The target is an SprT-like domain-containing protein from Prevotella amnii.

Target sequence: MIASVSYIEESFKKYNHQIFDDCLPIPVIKLSRAKTRLGQMAYKRKVRLGHIEYYDFRISISTAYDLLQDALDDVIIHEMIHYYIAYKGIRDSSAHGKIFRSLMSVVNTRHGRHVSVSVKQRNLKEMVEP

Starting nanobody, numbered sequentially: QVQLQESGGGLVQAGGSLRLSCAASGSIIFIPDTGWYRQAPGKQRELLASIKVFGRTNYADSVKDRFTISRDNAKNTVYLQINSLKPEDTAVYYCNSGAFDPDGSTSDYWGQGTQVTVSS

Folding the sequences together gives this model.
């Protein structure tokens, strides 16, 4: 399966309901051609009235590979975890810090997912359509 | 040593309010699923309220109109607001949280409790 905006949006809505208790607004969904980064979550921040505001959330998914559906969905969910952390204003020790890894563990354990921190070349081979 | 610490208990007159806090100490930097319980002398511990990792809440029927559970992820703290207190709310209040280790295992943590005493 090659990612499309409509598929990512439908998957986002499904997993937002099933995993994230419907707490995430639909972000701007984009496609990329990146070969090493399968997904990305981006946002902007500004200082307003003494508070930091996070806005313009975007999730981008690569179209460089024909992924197994479960592998593509795990990439989308990975970016949704980043989105949750940023949207809620949570400070983590790094992009894949203790909070990210704890949430990833909850998602994998409770919802039978295989979200990972990174994709190595051998793991990518297992993620693509034969 | 990792511990959950309850605070905010005390003596209060009937009709009053308290805000109980459950804060992680030590190496815990995130409290995923958290429940508030109470135990009065001679009674079994009862679940009052819970909050799931992503924010879904549940309440016991006996308290759903008076108690509110909430989470502040920035402070790694879960609160229980307890309003319109009655003498029968007198108990030790405990928080419980399932913290996840980096290997994906779950550890079940309890605080030591905070006493709530409601006088008439």
């Amino acid at each position: 399966m090659i990612a499309s905006v409509s598929y990512i949006e439908e998957s986002f809505k499904k997993y937002n309901h099933q995993i994230f208790d419907d707490c995430l607004p639909i972000p701007v969904i984009k496609l990329s051609r990146a070969k090493t980064r399968l997904g990305q979550m981006a946002y902007k921040r500004k200082v307003r009235l003494g508070h930091i505001e996070y806005y313009d959330f975007r999730i981008s998914i690569s179209t460089a590979y024909d992924l197994l559906q479960d592998a593509l969905d795990d990439v989308i969910i990975h970016e949704m975890i980043h989105y949750y952390i940023a949207y809620k204003g949570i400070r983590d020790s790094s992009a894949h810090g203790k909070i990210f890894r704890s949430l990833m563990s909850v998602v994998n354990t409770r919802h039978g997912r295989h979200v990972s921190v990174s994709v190595k070349q051998r793991n990518l081979k297992e993620m693509v359509e034969p | 040593q990792v511990q959950l610490q309850e605070s905010g208990g005390g003596l209060v007159q009937a009709g009053g309010s308290l805000r109980l806090s459950c804060a992680a100490s030590g190496s815990i930097i995130f409290i995923p699923d958290t429940g508030w319980y109470r135990q009065a002398p001679g009674k079994q511990r009862e679940l009052l309220a819970s909050i799931k990792v992503f924010g879904r809440t549940n309440y016991a029927d006996s308290v759903k109109d008076r108690f509110t559970i909430s989470r502040d992820n920035a402070k790694n703290t879960v609160y229980l607001q307890i309003n319109s207190l009655k003498p029968e709310d007198t108990a030790v209040y405990y928080c419980n949280s399932g913290a996840f280790d980096p290997d994906g295992s779950t550890s079940d943590y309890w605080g030591q409790g905070t006493q709530v005493t409601v006088s008439s």

All structures and binding effects described here came from computational prediction, not from laboratory measurement.

## Round 1: I29→R, V53→Y

In the binder, I29 of CDR1 rested on target I99, while V53 of CDR2 grazed target Y84, L103, V106 and R110. Given I29→R and V53→Y, predicted binding dropped sharply, and the starting design remained the running best. The variant could not be placed reliably. A charge beside I99 or a bulky ring at 53 may have suited these greasy surfaces poorly.

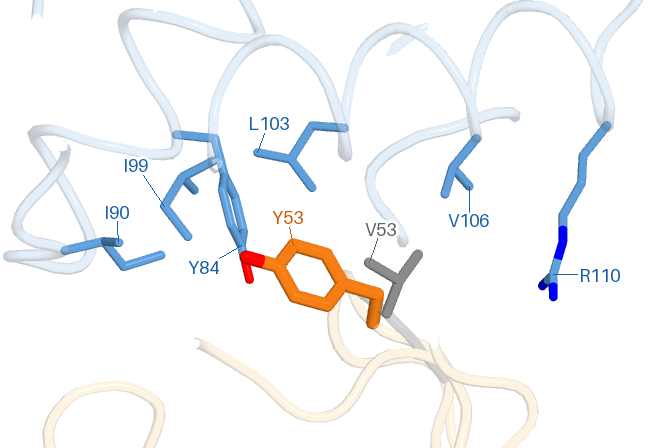
V53→Y near target Y84, L103, V106 and R110, with the old side chain gray, the new one orange and target residues blue. Throughout, dashed lines are the polar contacts of just the one model drawn; some don't hold up in repeat predictions, and the text doesn't count them.

## Round 2: F30→Y, G55→S

F30 in CDR1 lay against target I99 and L103, and G55 in CDR2 skimmed target D21. With F30→Y and G55→S, modelled binding got worse, and both were discarded. Y30 kept only L103, S55 brushed target Y84 and K88, and binder R56 lost its backbone hydrogen bond to D21. Replacing the flexible glycine may have shifted CDR2.

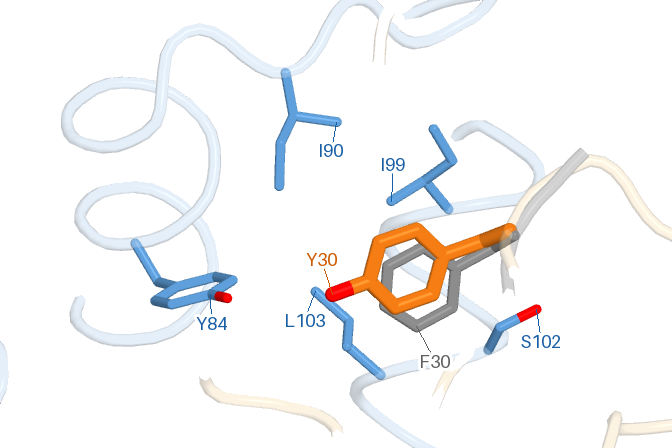
F30→Y near target I99, S102 and L103.

## Round 3: F30→L, G55→E

The same two residues, contacting target I99, L103 and D21, received different replacements. The prediction for F30→L with G55→E was a probable impairment, so neither was kept. E55 gained a hydrogen bond to target Y84 and a salt bridge to K88, but L30 lost I99 and binder R56 again lost its backbone bond. The new polar contacts apparently could not repay those losses.

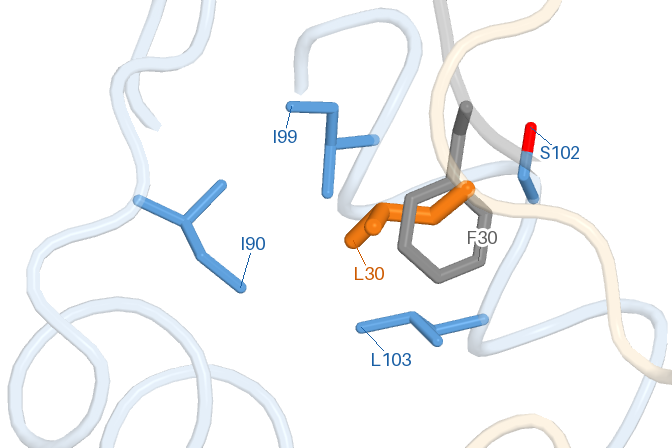
F30→L near target I90, I99 and L103.

## Round 4: V53→K, F54→P

Beside the lightly engaged V53, binder F54 nestled among target I19, F20, D21, Y84, L103 and V107. The V53→K, F54→P variant was predicted to perform far worse than the running best and was dropped. No dependable complex emerged. Proline probably could not fill the ring's space, and lysine brought charge to a largely nonpolar patch.

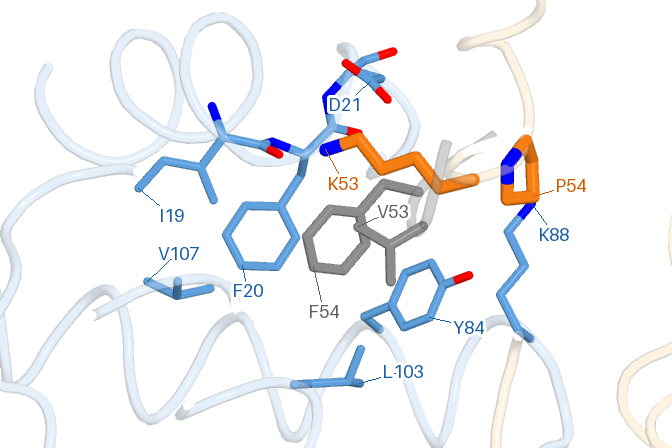
F54→P and V53→K, laid onto the earlier pose, near target I19, F20, Y84 and L103.

## Round 5: I29→T, F100→N

I29 leaned on target I99, and F100 in CDR3 covered target V106. Grafting I29→T and F100→N onto the running best loosened its predicted grip, so it went unchanged. T29 lay against target K98 instead, N100 only skirted V106, T109 and R110, and binder F30 lost I99. The smaller polar residues likely buried less hydrophobic surface.

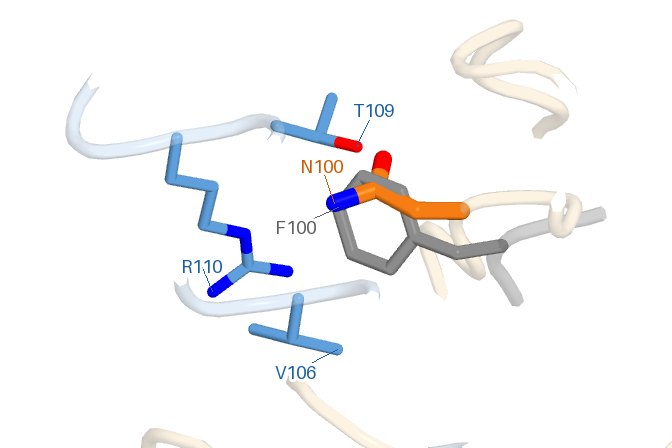
F100→N near target V106, T109 and R110, with the old binder laid onto the new pose.

## Round 6: I29→G, D33→K

In CDR1, I29 contacted target I99 and D33 formed a salt bridge with target R110. Computed binding, given I29→G and D33→K, fell steeply, and both were rejected. The binding pose became uncertain. Glycine removed a hydrophobic side chain, while lysine presumably turned attraction to R110 into repulsion.

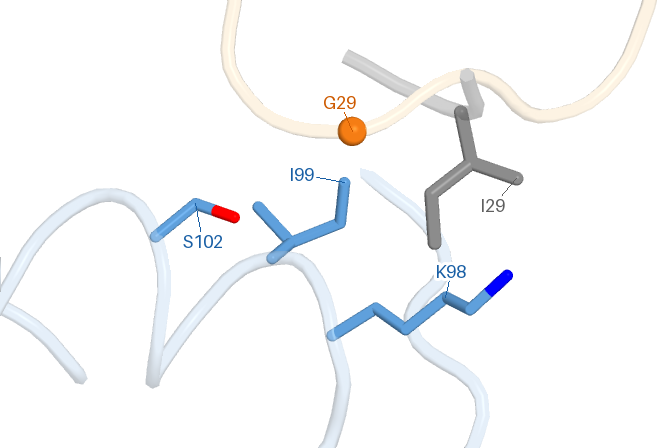
I29→G near target K98, I99 and S102.

## Round 7: F30→V, K52→I

F30 sat against target I99 and L103, whereas K52 in CDR2 just reached target D21. When it came to F30→V and K52→I, predicted binding got much worse, and the pair was set aside. No trustworthy pose was found. Valine may have been too short, or the charge near D21 may have mattered more than its faint contact suggested.

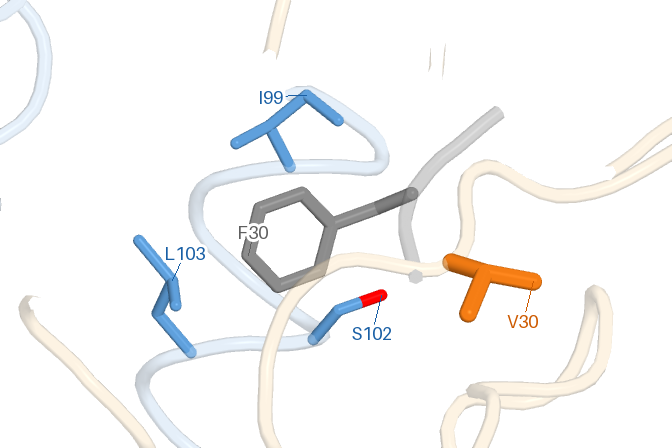
F30→V near target I99, S102 and L103.

## Round 8: P32→L, D101→G

P32 in CDR1 had no consistent target contact, and D101 in CDR3 grazed target S105. P32→L with D101→G was a probable large improvement in the model and became the running best. L32 brushed target V106, G101 made no lasting contact, and the backbone of binder P102 gained a hydrogen bond to target K98. These modest contacts hardly explained the gain; altered loop flexibility may have contributed.

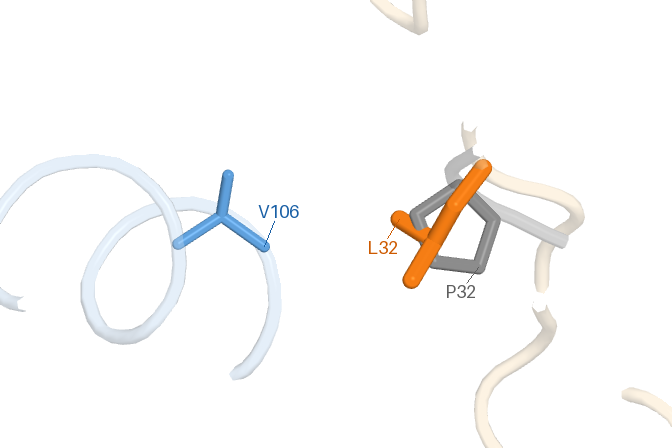
P32→L near target V106.

## Round 9: V53→L, P102→D

Binder V53 and P102 now made backbone hydrogen bonds to target Y84 and K98, respectively. The V53→L, P102→D variant was predicted to outperform the running best and replaced it. Both bonds disappeared, leaving L53 lightly touching target Y84, L103, V106 and R110, and D102 grazing K98. Binder F30 traded target I90 and I99 for S102 and V106, and binder R56 gained a salt bridge to target D22. The benefit may have come from this wider resettling.

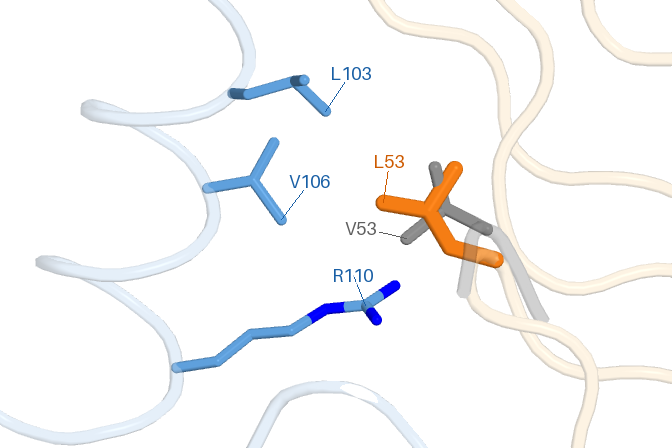
V53→L near target L103, V106 and R110.

## Round 10: F30→W, L53→W

F30 now pressed on target S102, L103 and V106, with L53 skimming the last two, plus Y84 and R110. Adding F30→W and L53→W greatly weakened the modelled grip, and neither was retained. The model settled on no reliable arrangement. Two tryptophans probably overcrowded the same stretch of target helix.

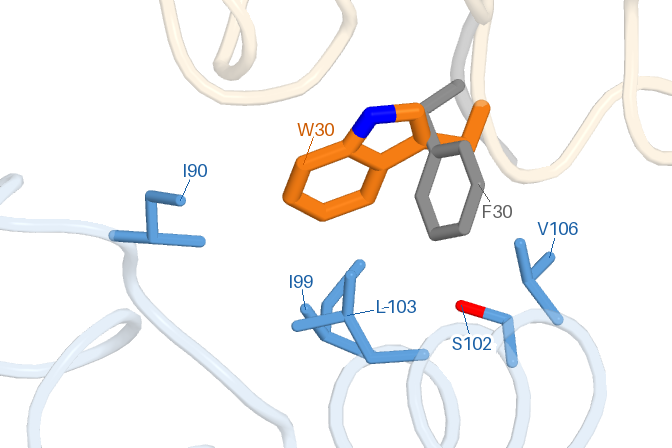
F30→W near target S102, L103 and V106.

## Round 11: F30→L, F54→L

F30 covered target S102, L103 and V106, and F54 lay among target I19, F20, D21, Y84 and L103. With F30→L and F54→L, predicted binding dropped heavily, so the running best stood. The complex could not be modelled with confidence. Leucine preserved hydrophobicity, which suggested that size or ring shape mattered at one or both sites.

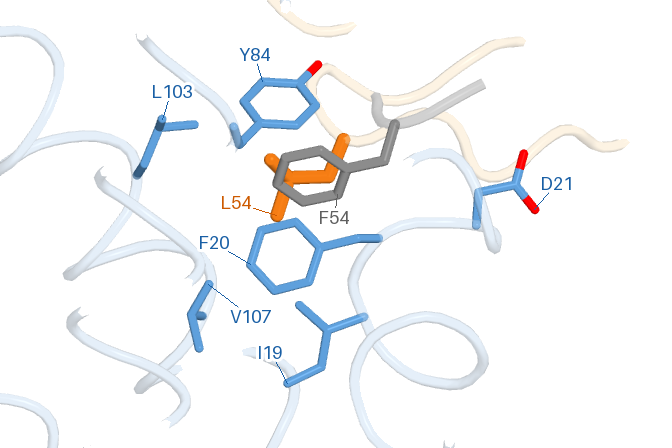
F54→L near target I19, F20, Y84 and L103.

## Round 12: G55→L, R56→S

Binder G55 and R56 both made backbone hydrogen bonds to target D21. R56 also lay against D21, formed salt bridges with D21 and D22, and bonded to the backbone of target H17. For G55→L and R56→S, expected binding got far worse, and both were abandoned. No convincing pose remained. Serine could not supply the salt bridges, and leucine may have distorted the loop.

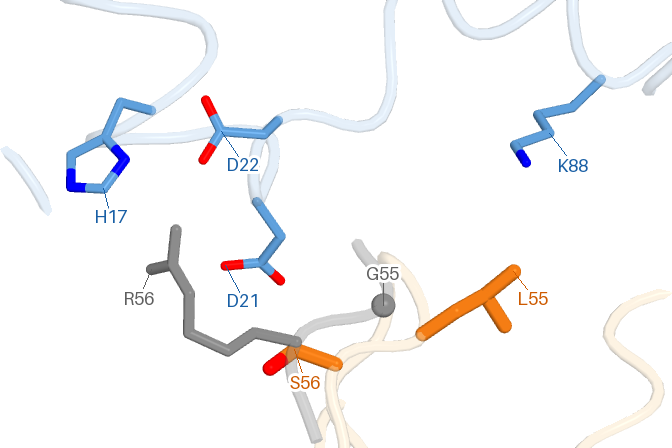
R56→S and G55→L near target H17, D21, D22 and K88.

## Round 13: R56→H, F100→S

R56 engaged target H17, D21 and D22, while F100 rested on target S102, S105 and V106. R56→H with F100→S was computed as a probable impairment and was not adopted. H56 kept the backbone bond and packing with D21 but lost both salt bridges and H17. S100 hydrogen-bonded to target S102. Binder I29 and L53 gained packing on I99 and L103, while F30 lost S102 and V106. The missing charge and smaller side chain at 100 likely outweighed the gains.

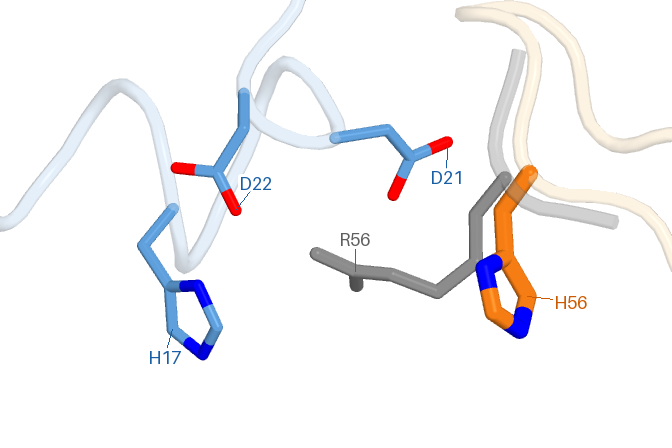
R56→H near target H17, D21 and D22.

## Round 14: F30→I, F100→K

Both phenylalanines contacted target S102 and V106, with F30 also reaching L103 and F100 reaching S105. The F30→I, F100→K variant performed better than the running best in the prediction and took its place. I30 only brushed S102 and L103, while K100 lay along S102 and V106 and hydrogen-bonded to S105. Binder I29, L32 and L53 settled onto target I99, V106 and L103, respectively, though R56 lost its D22 salt bridge. Lysine's long chain may have preserved packing, and the smaller I30 may have let its neighbours approach.

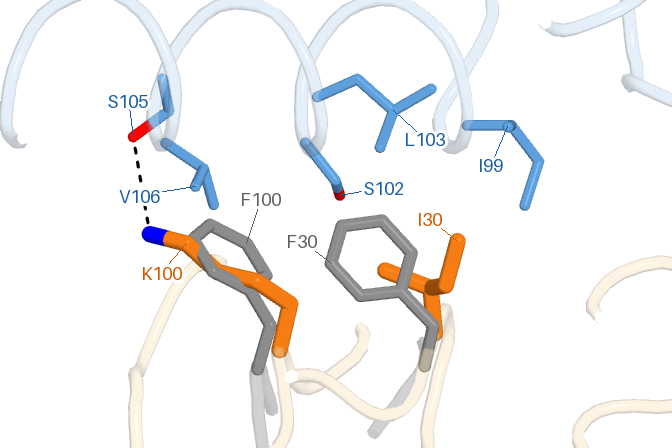
F100→K and F30→I near target S102, L103, S105 and V106.

## Round 15: I29→D, L53→S

I29 now lay against target K98 and I99, and L53 against target L103. Grafting on I29→D and L53→S severely loosened the predicted grip, and both were discarded. The binder's placement became unreliable. Two hydrophobic contacts were presumably lost, and any attraction between aspartate and K98 did not compensate.

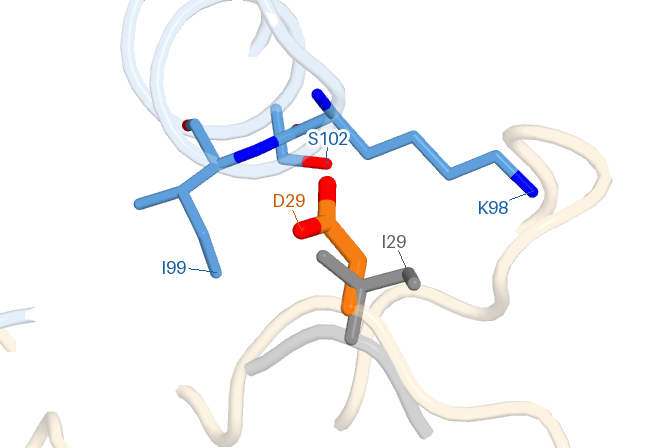
I29→D, laid onto the earlier pose, near target K98, I99 and S102.

## Round 16: I29→V, S107→N

I29 contacted target K98 and I99, whereas binder S107 in CDR3 had no stable contact. Given I29→V and S107→N, predicted binding stayed about level, and the running best was kept. V29 held both contacts and N107 made no steady ones, suggesting that a slightly smaller branched hydrophobe sufficed at 29.

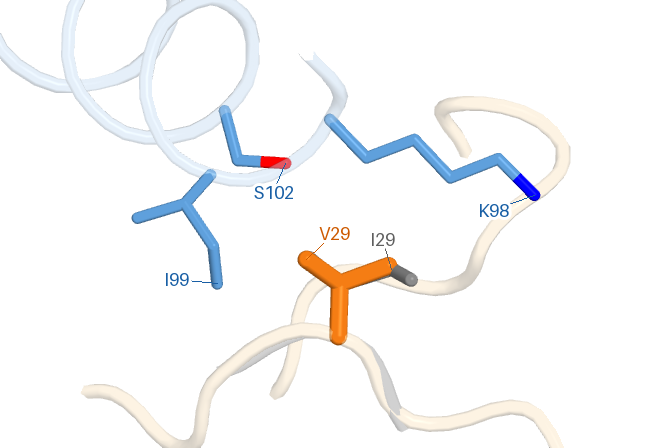
I29→V near target K98, I99 and S102.

## Round 17: L53→F, F54→G

L53 rested on target L103, and F54 sat among target I19, F20, D21, Y84, L103 and V107. With L53→F and F54→G, modelled binding got much worse, and neither was carried forward. No credible pose was obtained. A ring at 53 apparently could not stand in for the one removed from 54.

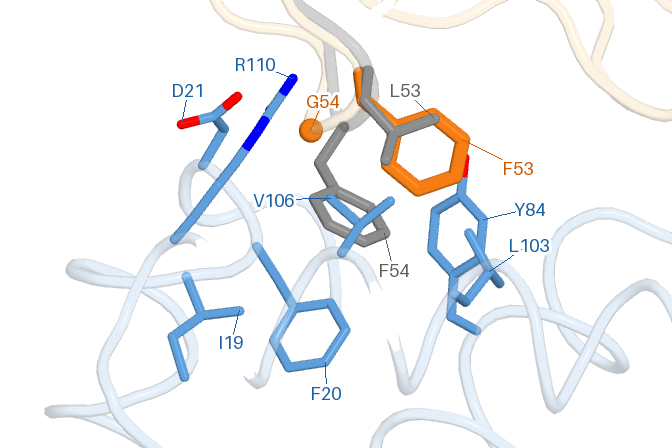
F54→G and L53→F, laid onto the earlier pose, near target I19, F20, Y84 and L103.

## What the target wants

The overall best came from round 14 and carried F30→I, P32→L, V53→L, F100→K, D101→G and P102→D. It was predicted to bind far better than the start, with a confidently modelled interface.

Final sequence: QVQLQESGGGLVQAGGSLRLSCAASGSIIIILDTGWYRQAPGKQRELLASIKLFGRTNYADSVKDRFTISRDNAKNTVYLQINSLKPEDTAVYYCNSGAKGDDGSTSDYWGQGTQVTVSS

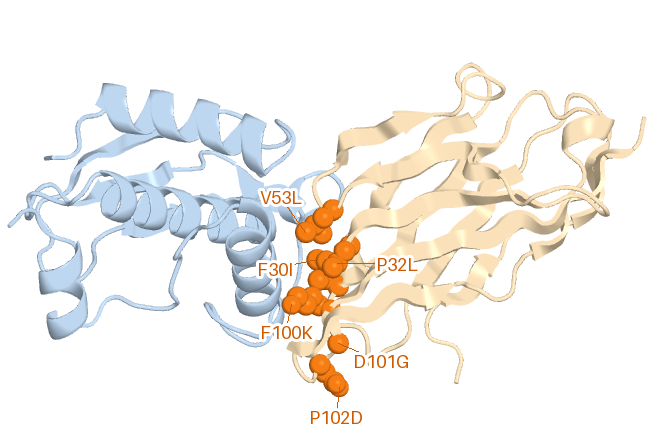
The final complex, with the target pale blue, the binder pale orange and side chains differing from the start as orange spheres.

Mutations came in pairs, so single-position preferences are inferences. The predictions favor keeping binder F54 in the mostly hydrophobic patch of target I19, F20, Y84, L103 and V107. Around it, they favor aliphatic side chains: isoleucine or valine at 29 for target K98 and I99, isoleucine at 30, leucine at 32 for V106, and leucine at 53 for L103. At 100, they favor a long side chain such as lysine, which both covered target V106 and bonded to S105.

Among polar contacts, the predictions favor D33 opposite target R110 and R56 against target D21, with glycine at 55. Framework N73 and A74 added contact with target I90, and N73 also bonded to Y84. The predictions disfavor replacing F54 or G55, removing the charge at 56 or reversing it at 33, and placing polar residues at 29 or 53, aromatic rings at 53, or short polar residues at 100.